Client: The target is the LexA repressor: MTLQLTHRQSHVLAFVRQRLEQDGQAPTLEEIGIALGIAQVSAVRKHLRALEAKGRLLIEPHRARGIQLVRESDPMDADTMELPLIGRIAAGEPIFSEARIERMLRVSRWLFRLSPDYLVRVVGDSMRDEGILDGDLVGVHATPVARHGQIVAARIDGDRFTIKRLHWQGEVIRLLPNSPGFHPIDPDPSEDFAIEGLFAGLLRGG

The starting binder is: NSKKYEGYPPNAQRALLFIELIIDNMPKEEAIEFLKKKIANVEEEIKTADEEDKPDYKILLRELKKMLKKLQ

Predicted starting complex, target first:
């Protein structure tokens, strides 16, 4: 994917930056067109959508002055991401009750092959057969789709969080351990089973 | 509320409930930024998704946009 800007795109971005710096407000599409000699608002919109797709600005829908520059950041921000660290899920309670963000953690993007949406702190040794230890931070990518062979974060037995490889062929679903000597889990479709998301990676301190 | 997204595909329902829990427990400005990042991520995932999966991603995307609009 190319992130290089065309000349026209560069001029649009520079004008938006100048107006935000000078006036504290984004220009409207009409103002951009007038300033850059672009007669049609649709052409201005096309340039703005291209800039948004390249990660240079965000456009708030239904707002006349809804253009925002992607936040200015030092070079470290390009290589890092900020993730909420979710507190422990209490045994015997629904996974969605009373979760608390313990803090926001800035972590290296290079630690993850899959972009996590949040981190969960592991308590206890119930996942040691997956190589996951007490105190580890597990990254989870929230998604409506999981496929055969992916490593998933799943809830089983009503409230147990576990990390397993998904075996899904046809209508057969199994959760496979990552280590030999442990047994697969055959979730009952009528039981309280859910895939919470994809395993995105592991952080261990030390 | 576990019933809020009743009727949606199970994995979409779970993703939405957990995302809602996360944003409900962070400052408004951070929740807005979290949602904008996630929406962009889902829009990219739709581009490469199999056709049979696109409806599930679109459900997630639509609801995330509603959450964002409610905060703004």
């Amino acid at each position: 994917m190319t992130l290089q800007l065309t000349h026209r795109q560069s001029h649009v971005l520079a004008f938006v930056r100048q107006r935000l710096e000078q006036d504290g407000q984004a220009p409207t599409l009409e103002e951009i067109g007038i300033a850059l000699g672009i007669a049609q608002v649709s052409a201005v919109r096309k340039h703005l959508r291209a800039l948004e797709a390249k990660g240079r600005l965000l456009i708030e829908p239904h707002r006349a002055r809804g253009i925002q520059l992607v936040r200015e950041s030092d070079p470290m921000d390009a290589d890092t991401m900020e993730l909420p660290l979710i507190g422990r899920i209490a045994a015997g309670e629904p996974i969605f009750s009373e979760a608390r963000i313990e803090r926001m953690l800035r972590v290296s993007r290079w630690l993850f092959r899959l972009s996590p949406d949040y981190l969960v702190r592991v308590v206890g040794d119930s996942m040691r057969d997956e190589g996951i230890l007490d105190g580890d931070l597990v990254g989870v990518h929230a998604t409506p789709v999981a496929r055969h062979g992916q490593i998933v974060a799943a809830r089983i037995d009503g409230d147990r969080f576990t990390i397993k490889r998904l075996h899904w062929q046809g209508e057969v679903i199994r959760l496979l351990p990552n280590s030999p000597g442990f047994h697969p889990i055959d979730p009952d479709p009528s039981e309280d089973f859910a895939i919470e998301g994809l395993f995105a990676g592991l952080l261990r301190g030390g | 509320n576990s019933k809020k997204y009743e009727g949606y595909p199970p994995n979409a329902q779970r993703a939405l409930l957990f995302i809602e829990l996360i944003i409900d427990n962070m400052p408004k400005e951070e929740a807005i930024e979290f949602l904008k990042k996630k929406i962009a991520n889902v829009e990219e995932e739709i581009k490469t998704a199999d056709e049979e999966d696109k409806p599930d991603y679109k459900i997630l995307l639509r609801e995330l946009k509603k959450m964002l609009k409610k905060l703004q």

Consultant: Every structure and outcome here is a computed prediction, not a laboratory measurement.

Client: In binder helix 2, Glu30 just grazes target Met104. Tell me what p.Glu30Gln does to affinity.

Consultant: It raises predicted affinity, so this variant becomes the current lead. Gln30 drops the negative charge but grazes Met104 as before, so the contacts don't explain the gain.

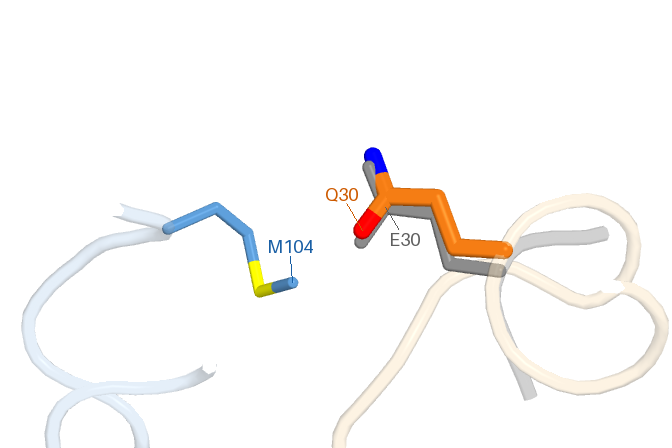
The swap p.Glu30Gln by target Met104, with the old side chain gray, the new one orange and target residues blue. Only one of the repeated predictions is pictured each time, with dashes for its possible hydrogen bonds; the text follows the consensus of the predictions, so the two can differ.

Client: Binder Leu17, in helix 1, has no lasting target contact, while Asp53, in helix 3, rests on target Val145 and salt-bridges Arg147. If the current lead carried p.Leu17Tyr and p.Asp53Tyr, would binding get stronger?

Consultant: No, it is predicted to weaken. Tyr17 finds no partner, and Tyr53 lies against Val145 and Arg147 without the salt bridge. The lost charge pair is a likely cause, though this step doesn't separate the swaps.

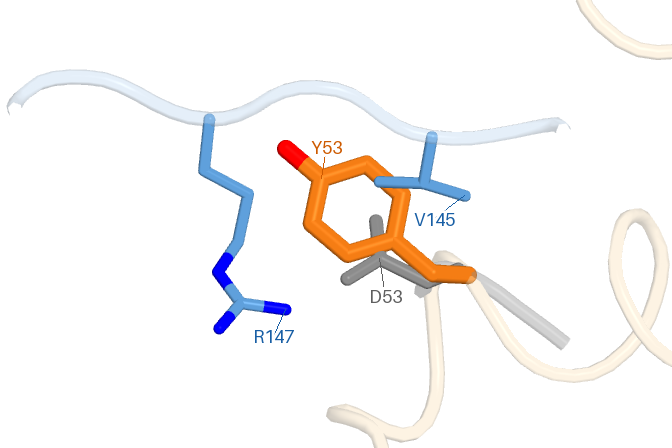
The swap p.Asp53Tyr with target Val145 and Arg147.

Client: Binder Ala15, in helix 1, touches target Ala142, and Leu60, in helix 3, touches target Pro144. Is complex formation favoured or disfavoured by p.Ala15Leu with p.Leu60Ala?

Consultant: Disfavoured, as modelled. Leu15 reaches both target residues, but Ala60 hardly meets Pro144. Binder Asp56 also leaves that proline, and binder Arg14 loses its salt bridge to target Glu196. Redistributing bulk may shift how the helices sit.

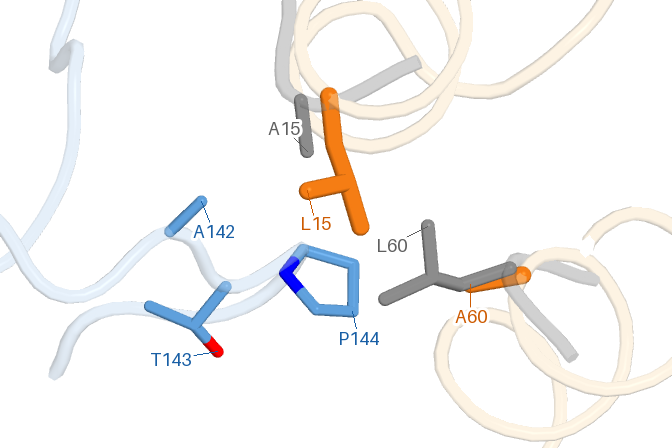
The swaps p.Ala15Leu and p.Leu60Ala with target Ala142, Thr143 and Pro144.

Client: Binder Asn25, in helix 1, touches target Ile101. In helix 2, Lys38 salt-bridges target Asp117 and hydrogen-bonds to the Ala142 backbone, while Glu45 hydrogen-bonds to target His141. Are p.Asn25Phe, p.Lys38Ser and p.Glu45His together expected to enhance or reduce affinity?

Consultant: They are expected to reduce it sharply. No reliable binding arrangement emerges, so new contacts can't be read. Losing helix 2's polar links is a plausible cause, but no single swap can be blamed.

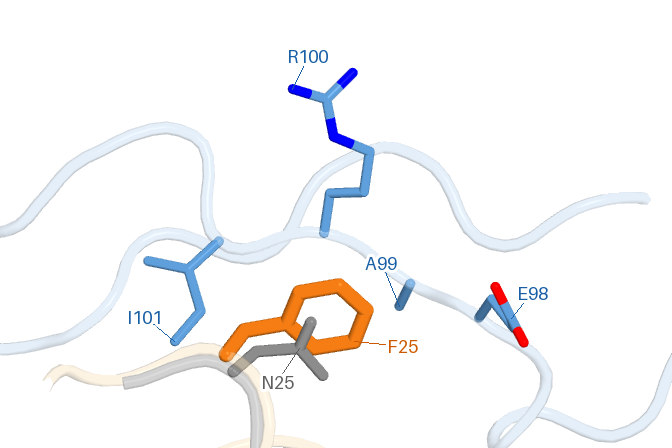
The swap p.Asn25Phe, overlaid on the earlier design's pose, with target Glu98 through Ile101.

Client: Back to binder Asp53, by target Val145 and Arg147. How would binding shift with p.Asp53Gln alone?

Consultant: It would likely weaken, by the prediction. Gln53 keeps Val145 but offers Arg147 a hydrogen bond in place of a salt bridge. Binder Asp50 also loses its bridge to Arg147, and binder Ala15 leaves target Ala142. The arginine seems to prefer a charged partner.

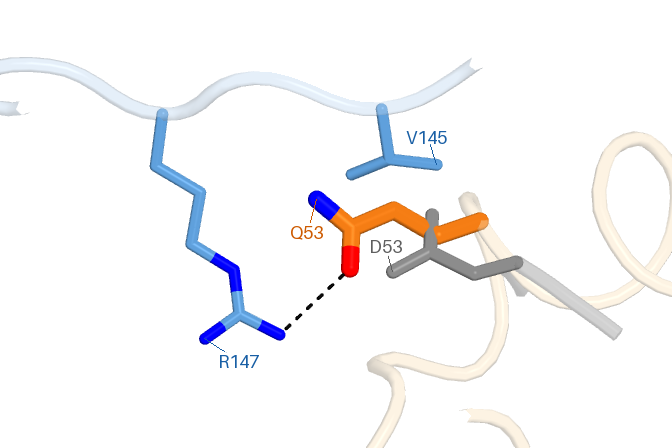
The swap p.Asp53Gln with target Val145 and Arg147.

Client: Binder Leu21, in helix 1, leans on target Phe96. Tell me what p.Leu21Ala does to affinity.

Consultant: It lowers the computed affinity. Ala21 still touches Phe96, but a methyl group probably buries less of that nonpolar ring than leucine does.

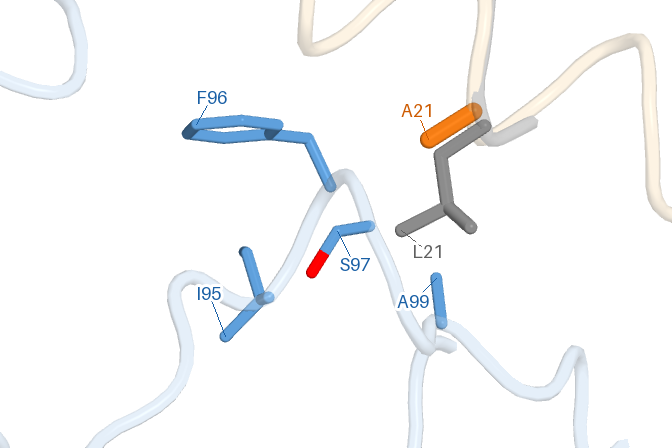
The swap p.Leu21Ala with target Ile95, Phe96, Ser97 and Ala99.

Client: Binder Arg14, in helix 1, touches target Ala194 and salt-bridges Glu196, close to the target's likewise positive Arg155. Binder Leu17 has no regular partner, and Glu45 bonds to target His141. With p.Arg14Tyr, p.Leu17Val and p.Glu45Ser, would binding get stronger?

Consultant: No, modelled binding weakens. Tyr14 meets target Phe96, Ala194 and Arg155, hydrogen-bonding to the last. Val17 reaches Phe96, and binder Asn11 gains target Ile195. However, the Glu196 bridge is gone and Ser45 holds nothing, and those polar losses may outweigh the added packing.

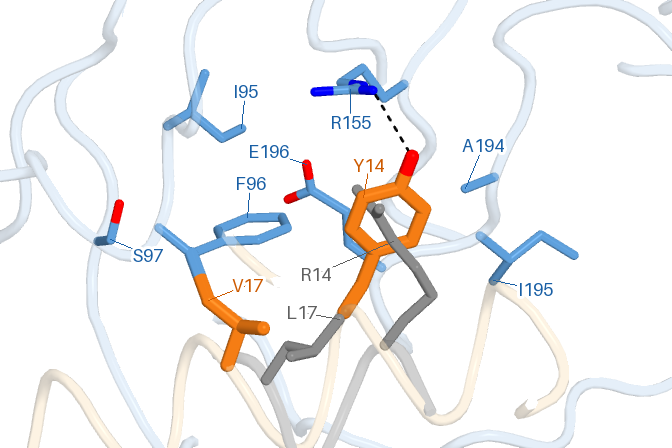
The swaps p.Arg14Tyr and p.Leu17Val with target Phe96, Arg155, Ala194 and Glu196.

Client: The current lead still pairs Asp53 with target Arg147, beside Val145. Is complex formation favoured or disfavoured by p.Asp53Trp?

Consultant: Strongly disfavoured in the prediction, which can't place the binder with confidence. Tryptophan removes the charge and adds a large ring that this site may have no room for.

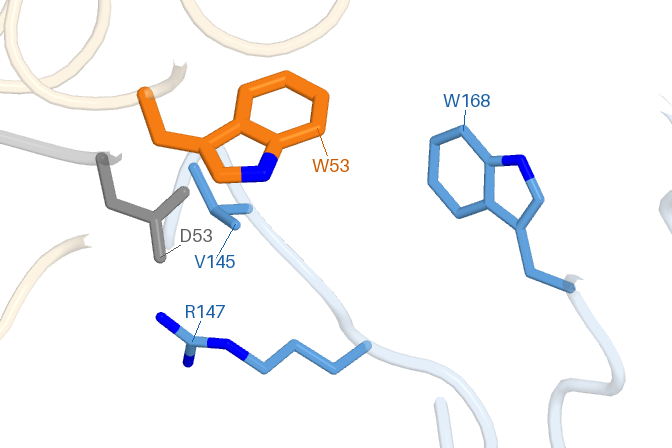
The swap p.Asp53Trp with target Val145, Arg147 and Trp168.

Client: In binder helix 1, Asn11 touches target Pro144, Leu17 lacks a stable contact, and Leu21 touches target Phe96. Are p.Asn11Lys, p.Leu17Ile and p.Leu21Phe expected to enhance or reduce affinity?

Consultant: A large reduction is expected, with no dependable complex to inspect. The bigger side chains at 11 and 21 might crowd the interface, but that is conjecture.

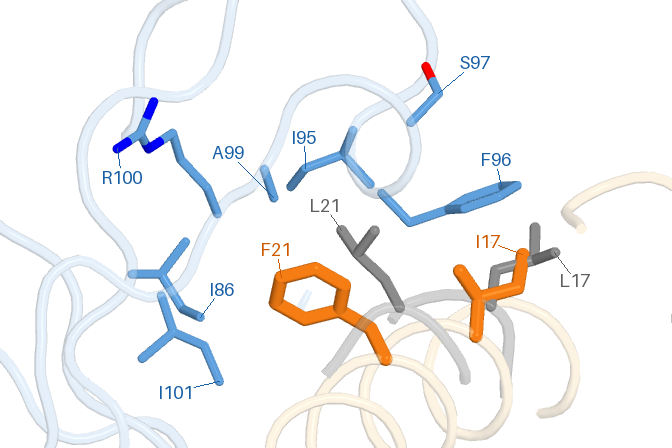
The swaps p.Leu21Phe and p.Leu17Ile with target Ile86, Phe96, Ala99 and Ile101.

Client: Binder Phe18, in helix 1, nestles against target Ile86, Phe96 and Tyr118, and Asn11 meets target Pro144. How would binding shift with p.Asn11Asp and p.Phe18Gly?

Consultant: It is predicted to weaken greatly, and the binder's placement becomes uncertain. Glycine strips out the ring's packing and may loosen the helix, though the new charge at 11 could also matter.

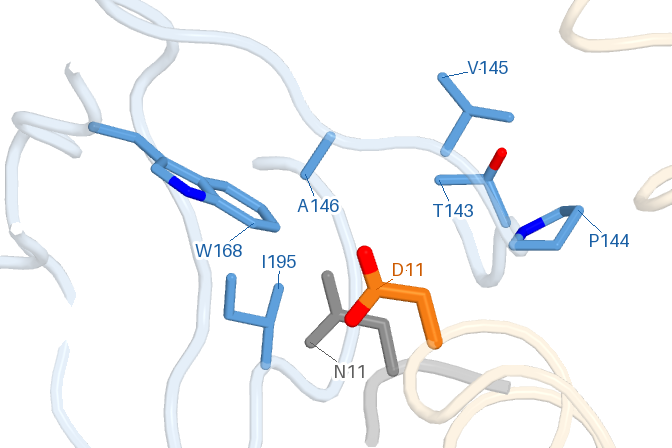
The swap p.Asn11Asp with target Thr143, Pro144, Val145 and Ile195.

Client: Take that same Phe18, the unpartnered Leu17, and binder Phe34, which lies in helix 2 against target Pro84 and Asp117. Tell me what p.Leu17Ala, p.Phe18Val and p.Phe34Tyr do to affinity.

Consultant: They raise predicted affinity, and all three join the current lead. Ala17 stays unengaged, Val18 keeps target Phe96 and Tyr118, and Tyr34 hydrogen-bonds to Asp117, which binder Ile22 now touches too. Binder Met26 loses target Met104, and binder Asp50 its bridge to target Arg147. The tyrosine hydroxyl plausibly helps by pairing with a carboxylate, but its share isn't isolated.

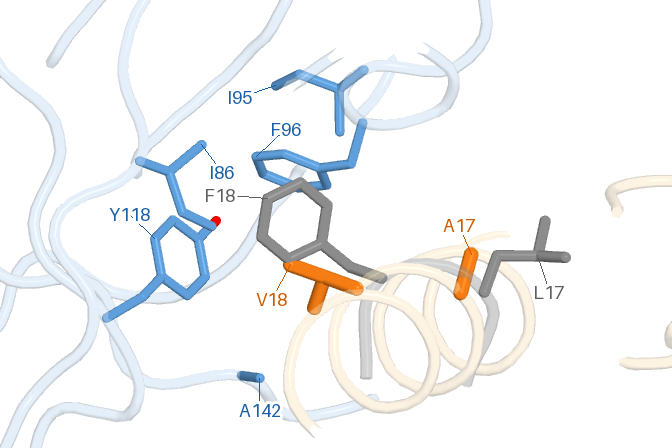
The swaps p.Phe18Val and p.Leu17Ala with target Ile86, Phe96 and Tyr118.

Client: Binder Glu45 bonds to target His141, and Asp53 sits on target Val145 while bridging Arg147. If the binder carried p.Glu45Trp and p.Asp53Glu, would binding get stronger?

Consultant: No, computed binding is far weaker. Glu53 keeps both partners and the salt bridge, whereas Trp45 lies against His141 without a hydrogen bond. Binder Ile19 and Lys38 lose packing against target Ala142 and Asp117, respectively. Either the bulky ring or the longer acid could be nudging the binder out of place.

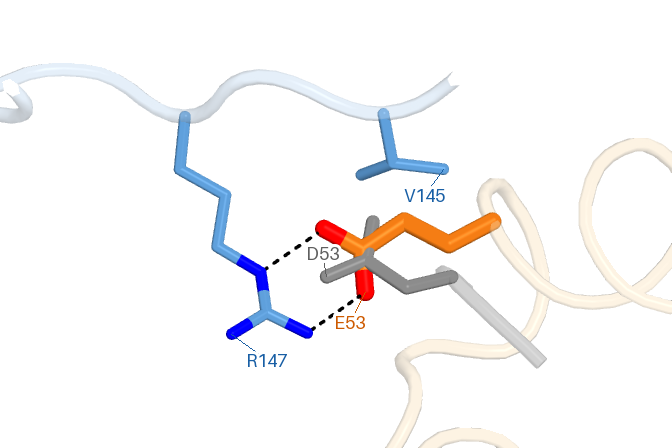
The swap p.Asp53Glu with target Val145 and Arg147.

Client: Binder Ala12, in helix 1, only brushes target Pro144, while binder Asp56, in helix 3, rests on it. Is complex formation favoured or disfavoured by p.Ala12Met with p.Asp56Gln?

Consultant: Favoured, as predicted structures go, so both carry forward. Met12 settles on Pro144 as binder Leu60 leaves it, and Gln56 meets target Val145. Binder Arg14 adds packing against target Arg155 and Glu196, as does Tyr34 against target Asp117. A longer nonpolar side chain and one less charge may suit this hydrophobic stretch of loop.

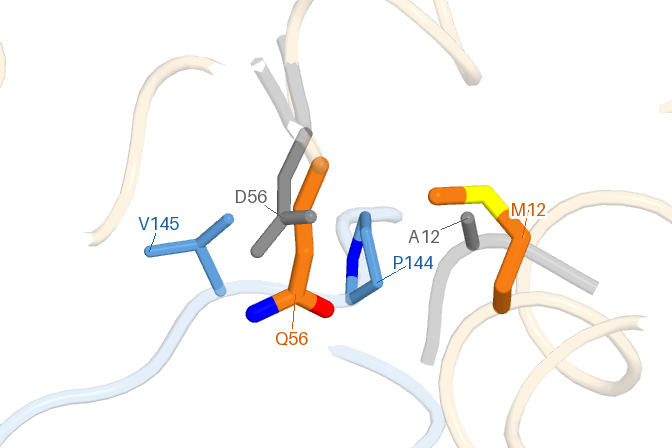
The swaps p.Asp56Gln and p.Ala12Met with target Pro144 and Val145.

Client: Ala49, in a binder loop, makes no persistent target contact. Is p.Ala49Arg expected to enhance or reduce affinity?

Consultant: It is expected to reduce it. Arg49 comes close to target Arg147, so repulsion is the likely reason. Binder Val18 and Leu21 pick up target Phe96, while Leu21 loses target Ala99.

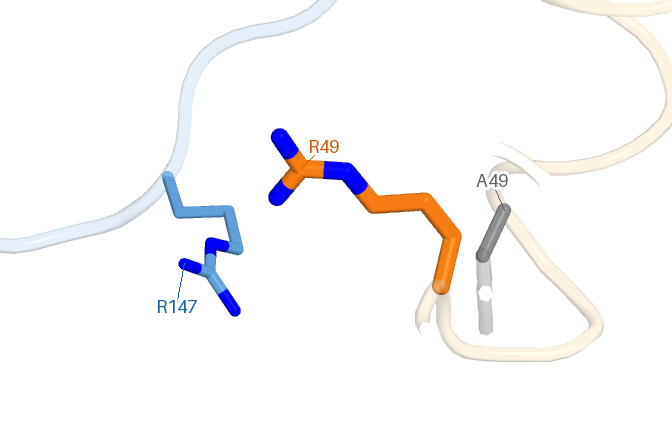
The swap p.Ala49Arg with target Arg147.

Client: Binder Arg14 lies against target Arg155, Ala194 and Glu196, salt-bridging the last, and Val18 touches target Tyr118. How would binding shift with p.Arg14Gly and p.Val18Lys?

Consultant: It would probably strengthen, by the prediction, and both enter the current lead. Gly14 scarcely reaches Glu196, but Lys18 takes over the salt bridge while resting on Tyr118. Together they seem to preserve the charge pair and relieve repulsion from Arg155.

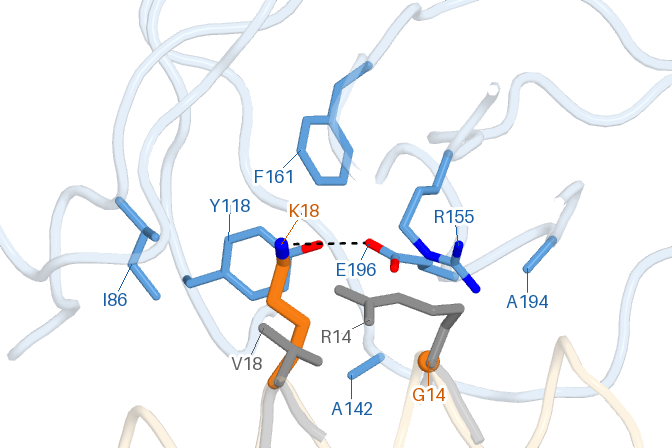
The swaps p.Arg14Gly and p.Val18Lys with target Tyr118, Arg155, Ala194 and Glu196.

Client: Which design ranks best overall?

Consultant: That last one, predicted to bind far better than the start. It carries p.Ala12Met, p.Arg14Gly, p.Leu17Ala, p.Phe18Lys, p.Glu30Gln, p.Phe34Tyr and p.Asp56Gln.

Its sequence is: NSKKYEGYPPNMQGALAKIELIIDNMPKEQAIEYLKKKIANVEEEIKTADEEDKPQYKILLRELKKMLKKLQ

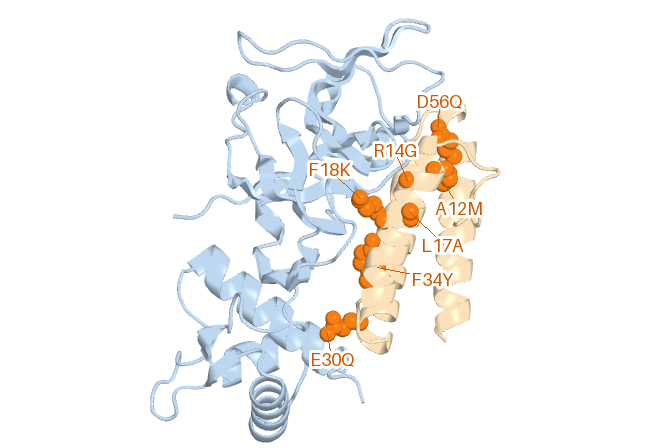
The whole final complex, with the target pale blue, the binder pale orange and side chains that differ from the start as orange spheres.

Client: So what does this target want from a binder?

Consultant: The predictions favour well-placed polar partners. The clearest is a short acid at binder position 53, facing target Arg147. Evidence from combined swaps also supports Lys18 for target Glu196, Tyr34 and Lys38 for target Asp117, and Glu45 for target His141.

They favour nonpolar packing as well, with leucine over alanine at 21, Ile22 against target Pro84 and Tyr118, and Met12 alongside neutral Gln56 at target Pro144 and Val145. Binder Asn11 ends up hydrogen-bonded to the target backbone, and Gln30 is preferred for reasons unclear.

They argue against positive charge near target Arg147, and possibly near Arg155, and against neutral or aromatic replacements for binder Asp53. More tentatively, they disfavour glycine at 18, trading bulk from 60 to 15, and giving up helix 2's hydrogen bonds for extra packing.